The starting design is a 79-residue minibinder of three helices, directed at a MYB DNA-binding, transcription factor-like protein from Coscinodiscophyceae.

Target sequence: MSNQKSPVDWEVIARDHGKGRNARECHDRWTRYLKPGARKGQWREEEDAIVLRVIAQSSEHPFTQWADLAPQLPGRSGKQIRDRWVNYLNPAINHLPFSRVDDLNLWEGHKELGKRWVEISVKVFNSTRSENHIKNRWYSAAFKKFIATEFGPNAYVKVGSDK

Starting design: SNEELMRAFFSEVRKDANEALRSFEEDGDADAALETLADLKNIVVENVEPDDDEFDRQAGKFSDLAESIEERVEELAAQ

In silico complex, binder last:
Amino acid sequence: MSNQKSPVDWEVIARDHGKGRNARECHDRWTRYLKPGARKGQWREEEDAIVLRVIAQSSEHPFTQWADLAPQLPGRSGKQIRDRWVNYLNPAINHLPFSRVDDLNLWEGHKELGKRWVEISVKVFNSTRSENHIKNRWYSAAFKKFIATEFGPNAYVKVGSDK
Amino acid sequence: SNEELMRAFFSEVRKDANEALRSFEEDGDADAALETLADLKNIVVENVEPDDDEFDRQAGKFSDLAESIEERVEELAAQ
């Protein structure tokens, strides 16, 4: 029948979610990926160059005017631009794989702070690991295997269920 | 409902992850496939909300899928 990649009926989803503040927030958060034609993809080299140039020319420390870059990056929101900077472009970010010590620190940080990923980045990693890197490590198969090996096969699953 | 949107979201990211594998099998471009999978993992974690246990479960399942595809891509590219 259809070979389309977007089988979701957006009119039904929008109608069903009602008009409350939580419904609007939920709709906005999830629909950035689900809308037909939404930017799902990779950042182009020329897009990165625009971000780097604007930050290098800015007198603001730290740079905060992410929405003002959006006109130069069609299809990208200020949030997406900020996320690209903090996760990939900022030279202060440590891009090396998480070591055993990093994994132990992440585990202990999560026990103390829970899903407060920004606080974990600041307090545990001194802002050298981005929020996305920390979250991606937490959900990775490698981290789950590490925790199972160090603390038992149910340790990771129990954290999720006990919260 | 929020649950319906979450299921639709994860259904779509899983489809795109499998398409990355199929595209690699067609064109042999391992770097493009691996970059796509990394972007999809970032999209998933950018949507994390506190106190959403079902999201945690689905994010973990997606990470397992994405990593299995990454391993398959790397294995085939090494041949």

Binder helix 1 lays L5, M6, F9 and V13 against an aromatic patch around target W30 and Y33. Helix 2 reaches from that patch to target N132, K135 and N136. Helix 3 crosses target Y139, with binder D56 and D64 forming salt bridges to target K115 and K144. All structures and binding changes here are computed predictions rather than measurements.

## Mutant 1

E35P/D52I/D56G/D64I removes four acidic side chains. E35 touches target Q42, D52 has no stable partner, and D56 and D64 pair with the target lysines.

In the model, the set appears to impair binding severely, and no reliable pose emerges. Lost salt bridges are a plausible cause, although proline and glycine may also destabilize their helices.

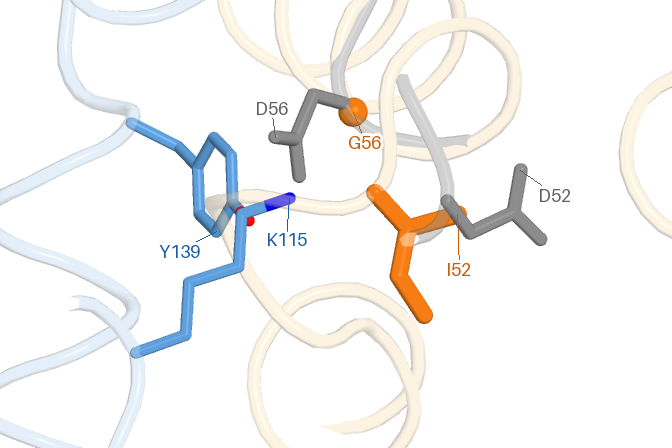
D52I/D56G overlaid on the earlier pose near target K115 and Y139, with old side chains gray, new ones orange and target residues blue. The close-ups each come from a single predicted structure, whose polar contacts are dashed; a bond that most other predictions lack is treated as absent in the text.

## Mutant 2

E4M/E19K/I43V/E67L changes two glutamates without steady contacts, along with I43, which rests on target Y33, and E67, which hydrogen-bonds to the backbone of target A141.

The binder bearing them is predicted to fall far short of the running best. Its placement is uncertain, but leucine's inability to supply that hydrogen bond may contribute.

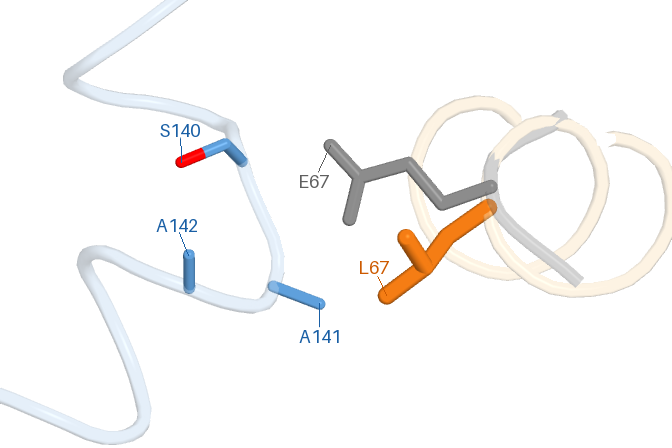
E67L on the earlier pose, beside target S140, A141 and A142.

## Mutant 3

E12M/I43V/N47A/D56E alters E12 and I43 at target Y33, N47 at target R29 and W30, and D56 at target K115 and Y139.

The model suggests this combination is likely neutral for binding, and it is not kept. M12 and V43 retain their packing, and E56 retains the salt bridge. The pose shifts, and hydrogen bonds gained on helix 3 may offset contacts lost elsewhere.

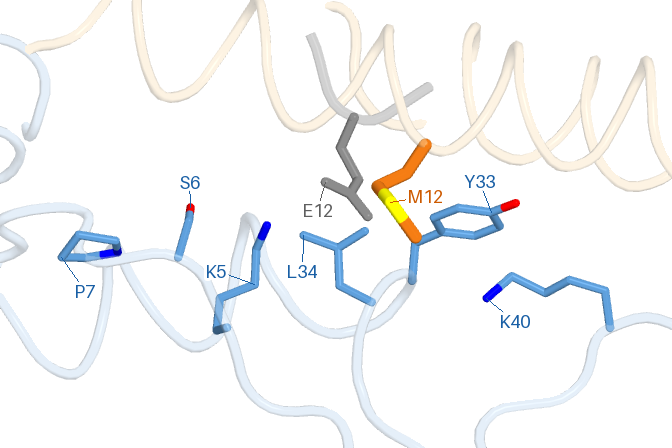
E12M with target Y33, L34 and nearby residues.

## Mutant 4

L5E/F9V/E19D/E35M replaces L5, which lies on target H27 and W30, and F9, on target W30 and Y33. E35 touches target Q42, while E19 has no regular partner.

On evaluation, this binder is expected to bind more weakly than the running best, and its pose is unresolved. A charge at position 5 and a smaller residue at 9 probably cover the aromatic patch poorly.

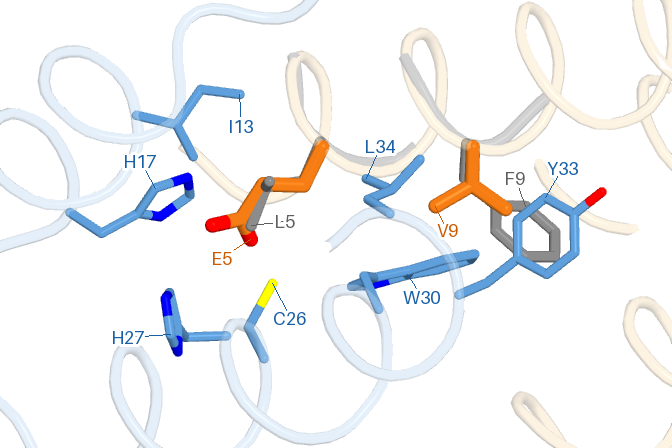
L5E/F9V on the earlier pose, near target H27, W30 and Y33.

## Mutant 5

L5F/M6L/E49Q/A59L changes L5 and M6 at target W30, E49, which pairs with target R29, and A59, which sits against target Y139.

Compared with the running best, the set is predicted to reduce affinity sharply. No dependable structure results, so crowding by larger side chains and the missing charge remain only possibilities.

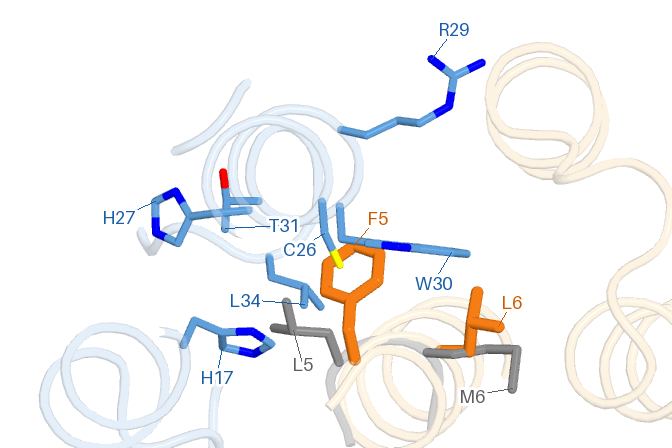
L5F/M6L on the earlier pose, near target H27, R29 and W30.

## Mutant 6

In E12K/E35M/K41D/D53Q, the original E12 contacts target Y33 and L34, and E35 contacts target Q42. K41 grazes target N136, and D53 target K115 and G160.

Modelled binding appears greatly impaired, with no settled pose. Two charge reversals could upset the electrostatics, but the old contacts offer no clear explanation.

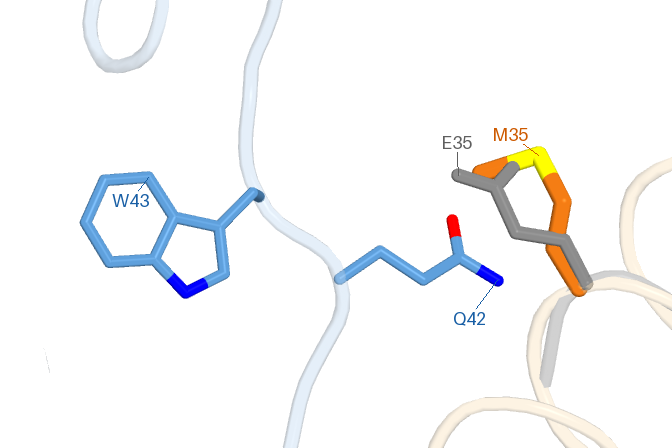
E35M on the earlier pose, beside target Q42 and W43.

## Mutant 7

E35A/E46N/V48W/E49Q changes the residues touching target Q42, N132, Y139 and R29, respectively. E46 also lies near the like-charged target D83.

This binder badly underperforms the running best in the model and cannot be placed reliably. Any relief of repulsion may be outweighed by tryptophan's bulk or the loss of E49's salt bridge.

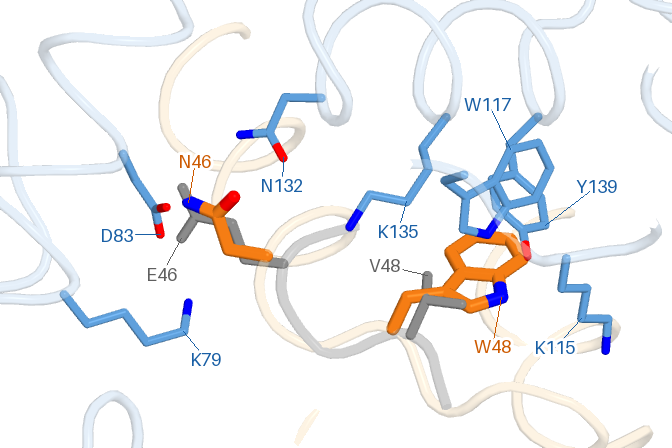
E46N/V48W on the earlier pose, near target D83, N132 and Y139.

## Mutant 8

I43V/E46P trims the side chain on target Y33 and replaces the glutamate that hydrogen-bonds to target N132.

The pair is likely very detrimental to computed binding, and the pose is undetermined. Since I43V is tolerated in mutant 3, suspicion falls on proline, which removes the bonding group and may distort helix 2.

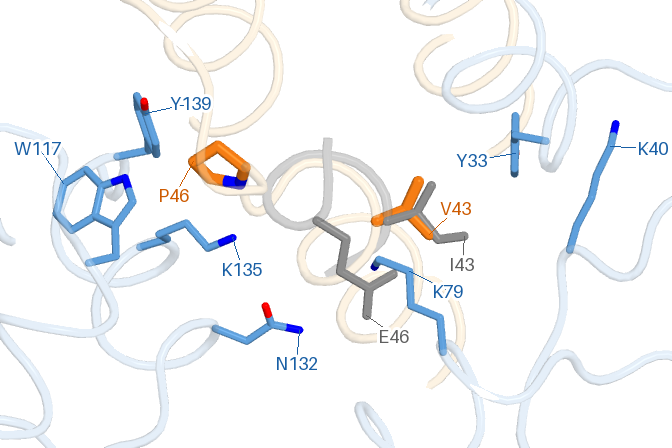
I43V/E46P on the earlier pose, near target Y33, N132 and K135.

## Mutant 9

E12A/V13D changes two neighbours that both lean on target Y33.

When evaluated, this binder is predicted to bind far more weakly than the running best, with no convincing pose. Aspartate against an aromatic ring may be costly to desolvate, and alanine offers less packing surface.

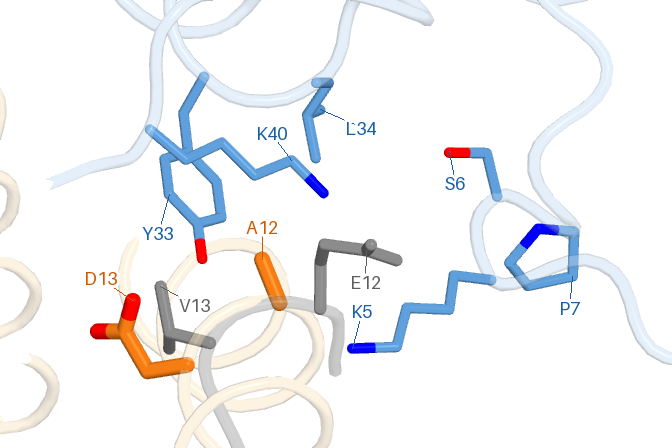
E12A/V13D on the earlier pose, near target Y33 and L34.

## Mutant 10

L5T/V13M/K15W/D56W alters L5 and V13 on the aromatic patch, K15, which brushes target K5, and D56, the partner of target K115.

These mutations are predicted to reduce affinity greatly. The model finds no firm arrangement; disturbed helix 1 packing and the lost salt bridge could both matter.

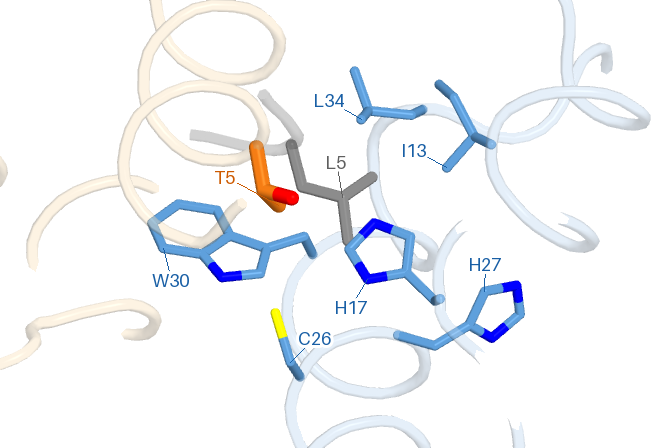
L5T on the earlier pose, near target H27 and W30.

## Mutant 11

L5Q/E49Q/D51T/D56S replaces the leucine on target W30 and neutralizes three acids. E49 and D56 pair with target R29 and K115, while D51 has no lasting contact.

The set appears to weaken predicted binding drastically, leaving the pose uncertain. Poorer charge complementarity with those basic residues is a reasonable guess.

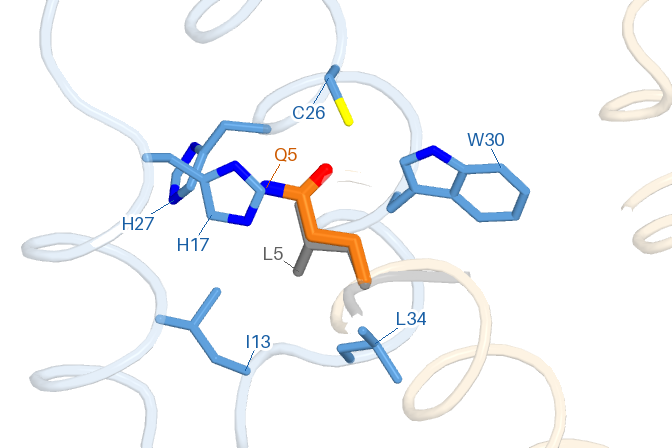
L5Q on the earlier pose, near target C26, H27 and W30.

## Mutant 12

P50E/S63F changes a loop proline that skims target K115 and a helix 3 serine that hydrogen-bonds to the backbone of target Y139.

The binder bearing both is predicted to outperform the running best, and takes its place. F63 lies against target N136 and Y139, while E50 lightly touches target K115 and R116. Broader aromatic packing may repay the lost hydrogen bond, and an acid should suit those basic neighbours, but the effects cannot be separated.

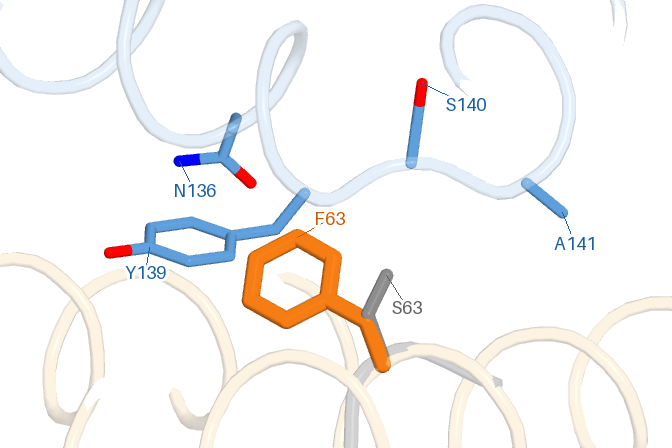
S63F with target N136, Y139, S140 and A141.

## Mutant 13

L5Q/K41Q/N47Y/D52R is built on the P50E/S63F design. L5 and N47 both contact target W30, K41 grazes target N136, and D52 grazes target W30 and K115.

Relative to the running best, the model rates the set as likely very harmful to binding and yields no trustworthy pose. Tyrosine may crowd the interface, and arginine may repel target K115.

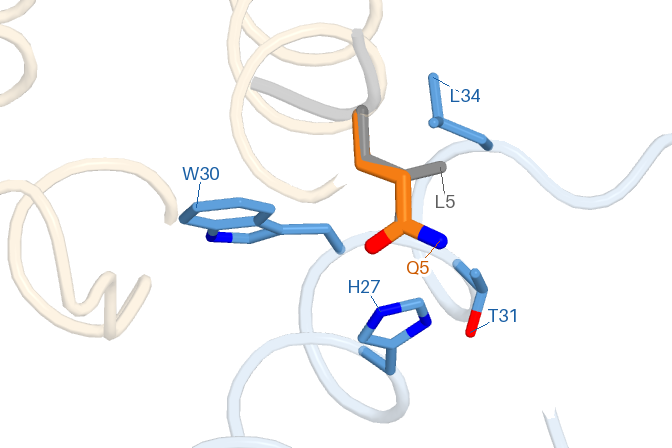
L5Q on the earlier pose, near target H27, W30, T31 and L34.

## Mutant 14

L5H/N47G/V48I/E67H again changes L5 and N47 at target W30, together with V48 on target K135 and E67, bonded to the backbone of target A141.

On evaluation, this binder is expected to bind more strongly, and it becomes the running best. In a shifted pose, I48 contacts target Y139 and K135, making a backbone hydrogen bond to the latter, and H67 rests on target A141. Binder D39 gains a salt bridge to target R39. H5 and G47 touch little, so the gain may come from loop packing or the repositioning itself.

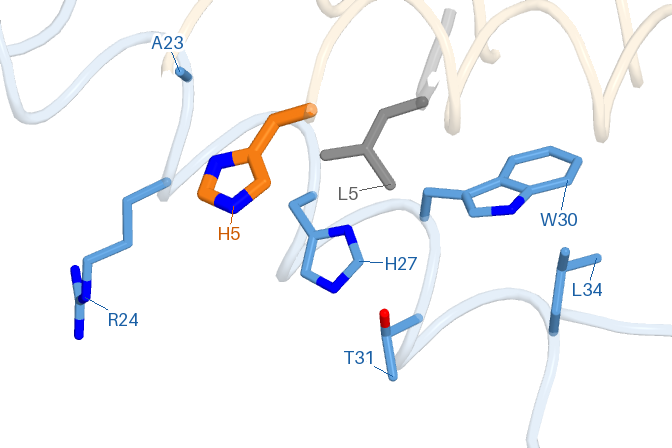
L5H with target A23, H27, W30 and their neighbours.

## Mutant 15

H5Q/D16W/D39E/E49L starts from mutant 14, where H5 just reaches target A23, D39 pairs with target R39, and D16 and E49 lack steady contacts.

The combination is predicted to reduce affinity. W16 settles on target I13 and W30, but the binder moves, I43 leaves target Y33, and E39 forms no salt bridge. The new packing seems not to cover those losses.

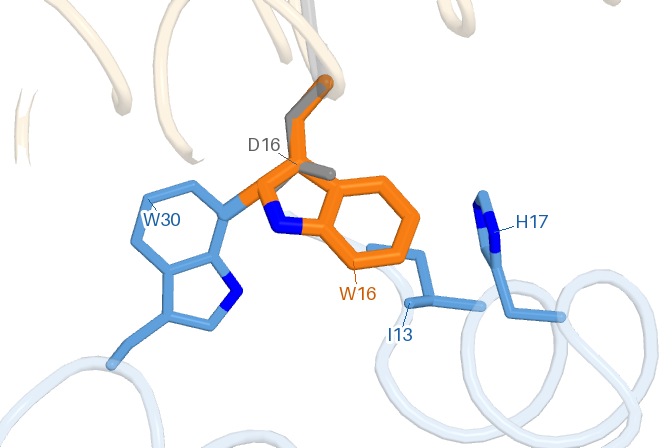
D16W near target I13, H17 and W30, with the old binder overlaid on the new pose.

## Mutant 16

H5N/E12V/N42Q/G60L changes E12 on target W30 and N42, which hydrogen-bonds to target N136. H5 brushes target A23, and G60 target Y139 and K144.

Computed binding appears to suffer heavily, and no clear pose is found. Leucine may not fit where glycine sits, and the longer glutamine may miss the hydrogen bond.

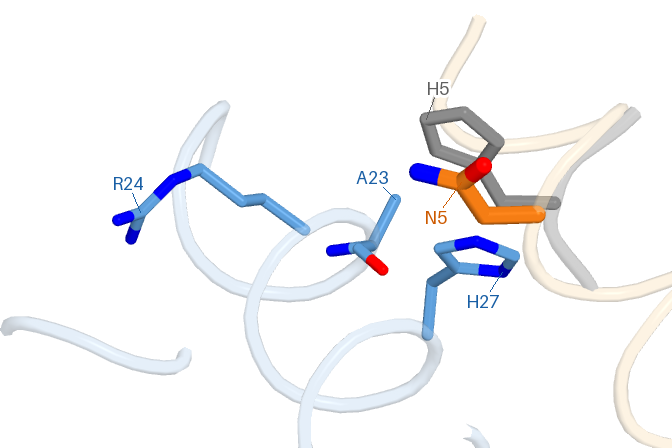
H5N on the earlier pose, near target A23, R24 and H27.

## Mutant 17

D16E/D39E/N42W/E75A alters the residues bonded to target R39 and N136, D39 and N42, plus two without stable contacts.

The binder bearing these mutations outperforms the running best in the model, and all four are kept. W42 spreads over target N87, N132 and H133, while the other three make no steady contact. The broad indole ring is therefore the likeliest contributor, though it is not tested alone.

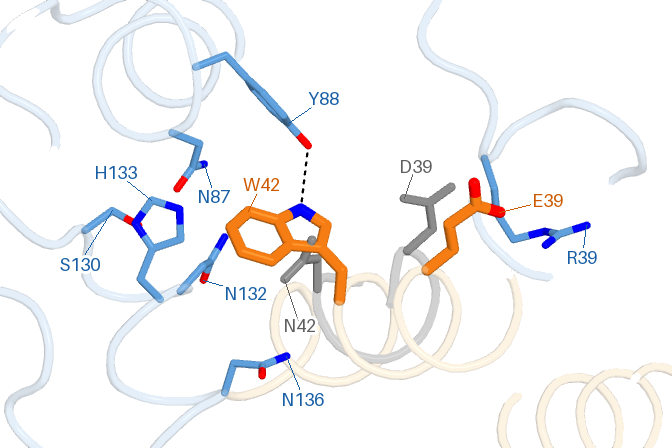
N42W/D39E with target R39, N87, N132, H133 and N136.

## What the predictions favor

Mutant 17 is the best design overall and is predicted to bind far better than the start. It carries L5H/D16E/D39E/N42W/N47G/V48I/P50E/S63F/E67H/E75A.

Final design: SNEEHMRAFFSEVRKEANEALRSFEEDGDADAALETLAELKWIVVEGIEEDDDEFDRQAGKFFDLAHSIEERVEALAAQ

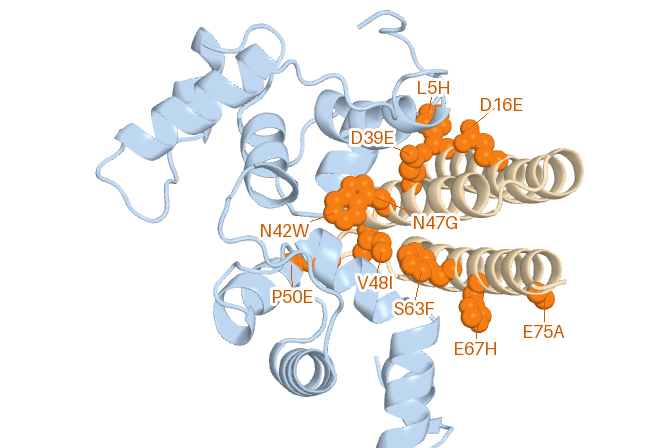
The final complex, with the target pale blue, the binder pale orange and side chains that differ from the start as orange spheres.

The predictions favor large hydrophobic side chains along the target surface from N132 to Y139: tryptophan at binder position 42, isoleucine at 48 and phenylalanine at 63, around the unchanged V45. Binder V45 and I48 also make backbone hydrogen bonds to target K135, and H67 extends the packing to target A141.

Target W30 and Y33 are best covered by rings and nonpolar groups, here binder H5, F9 and I43. Small residues are accommodated at binder position 47, where glycine's backbone bonds to target R29 in the final model.

The target's basic residues call for acids. Binder E49 pairs with target R21 and R29, D53 and D56 with target K115, and D64 with target K144, while E50 lies against target K115 and R116.

The predictions discourage removing those acids, putting proline in helix 2, shrinking F9 or placing aspartate at binder position 13. Because every mutant combines several mutations, each of these single-position preferences remains an inference.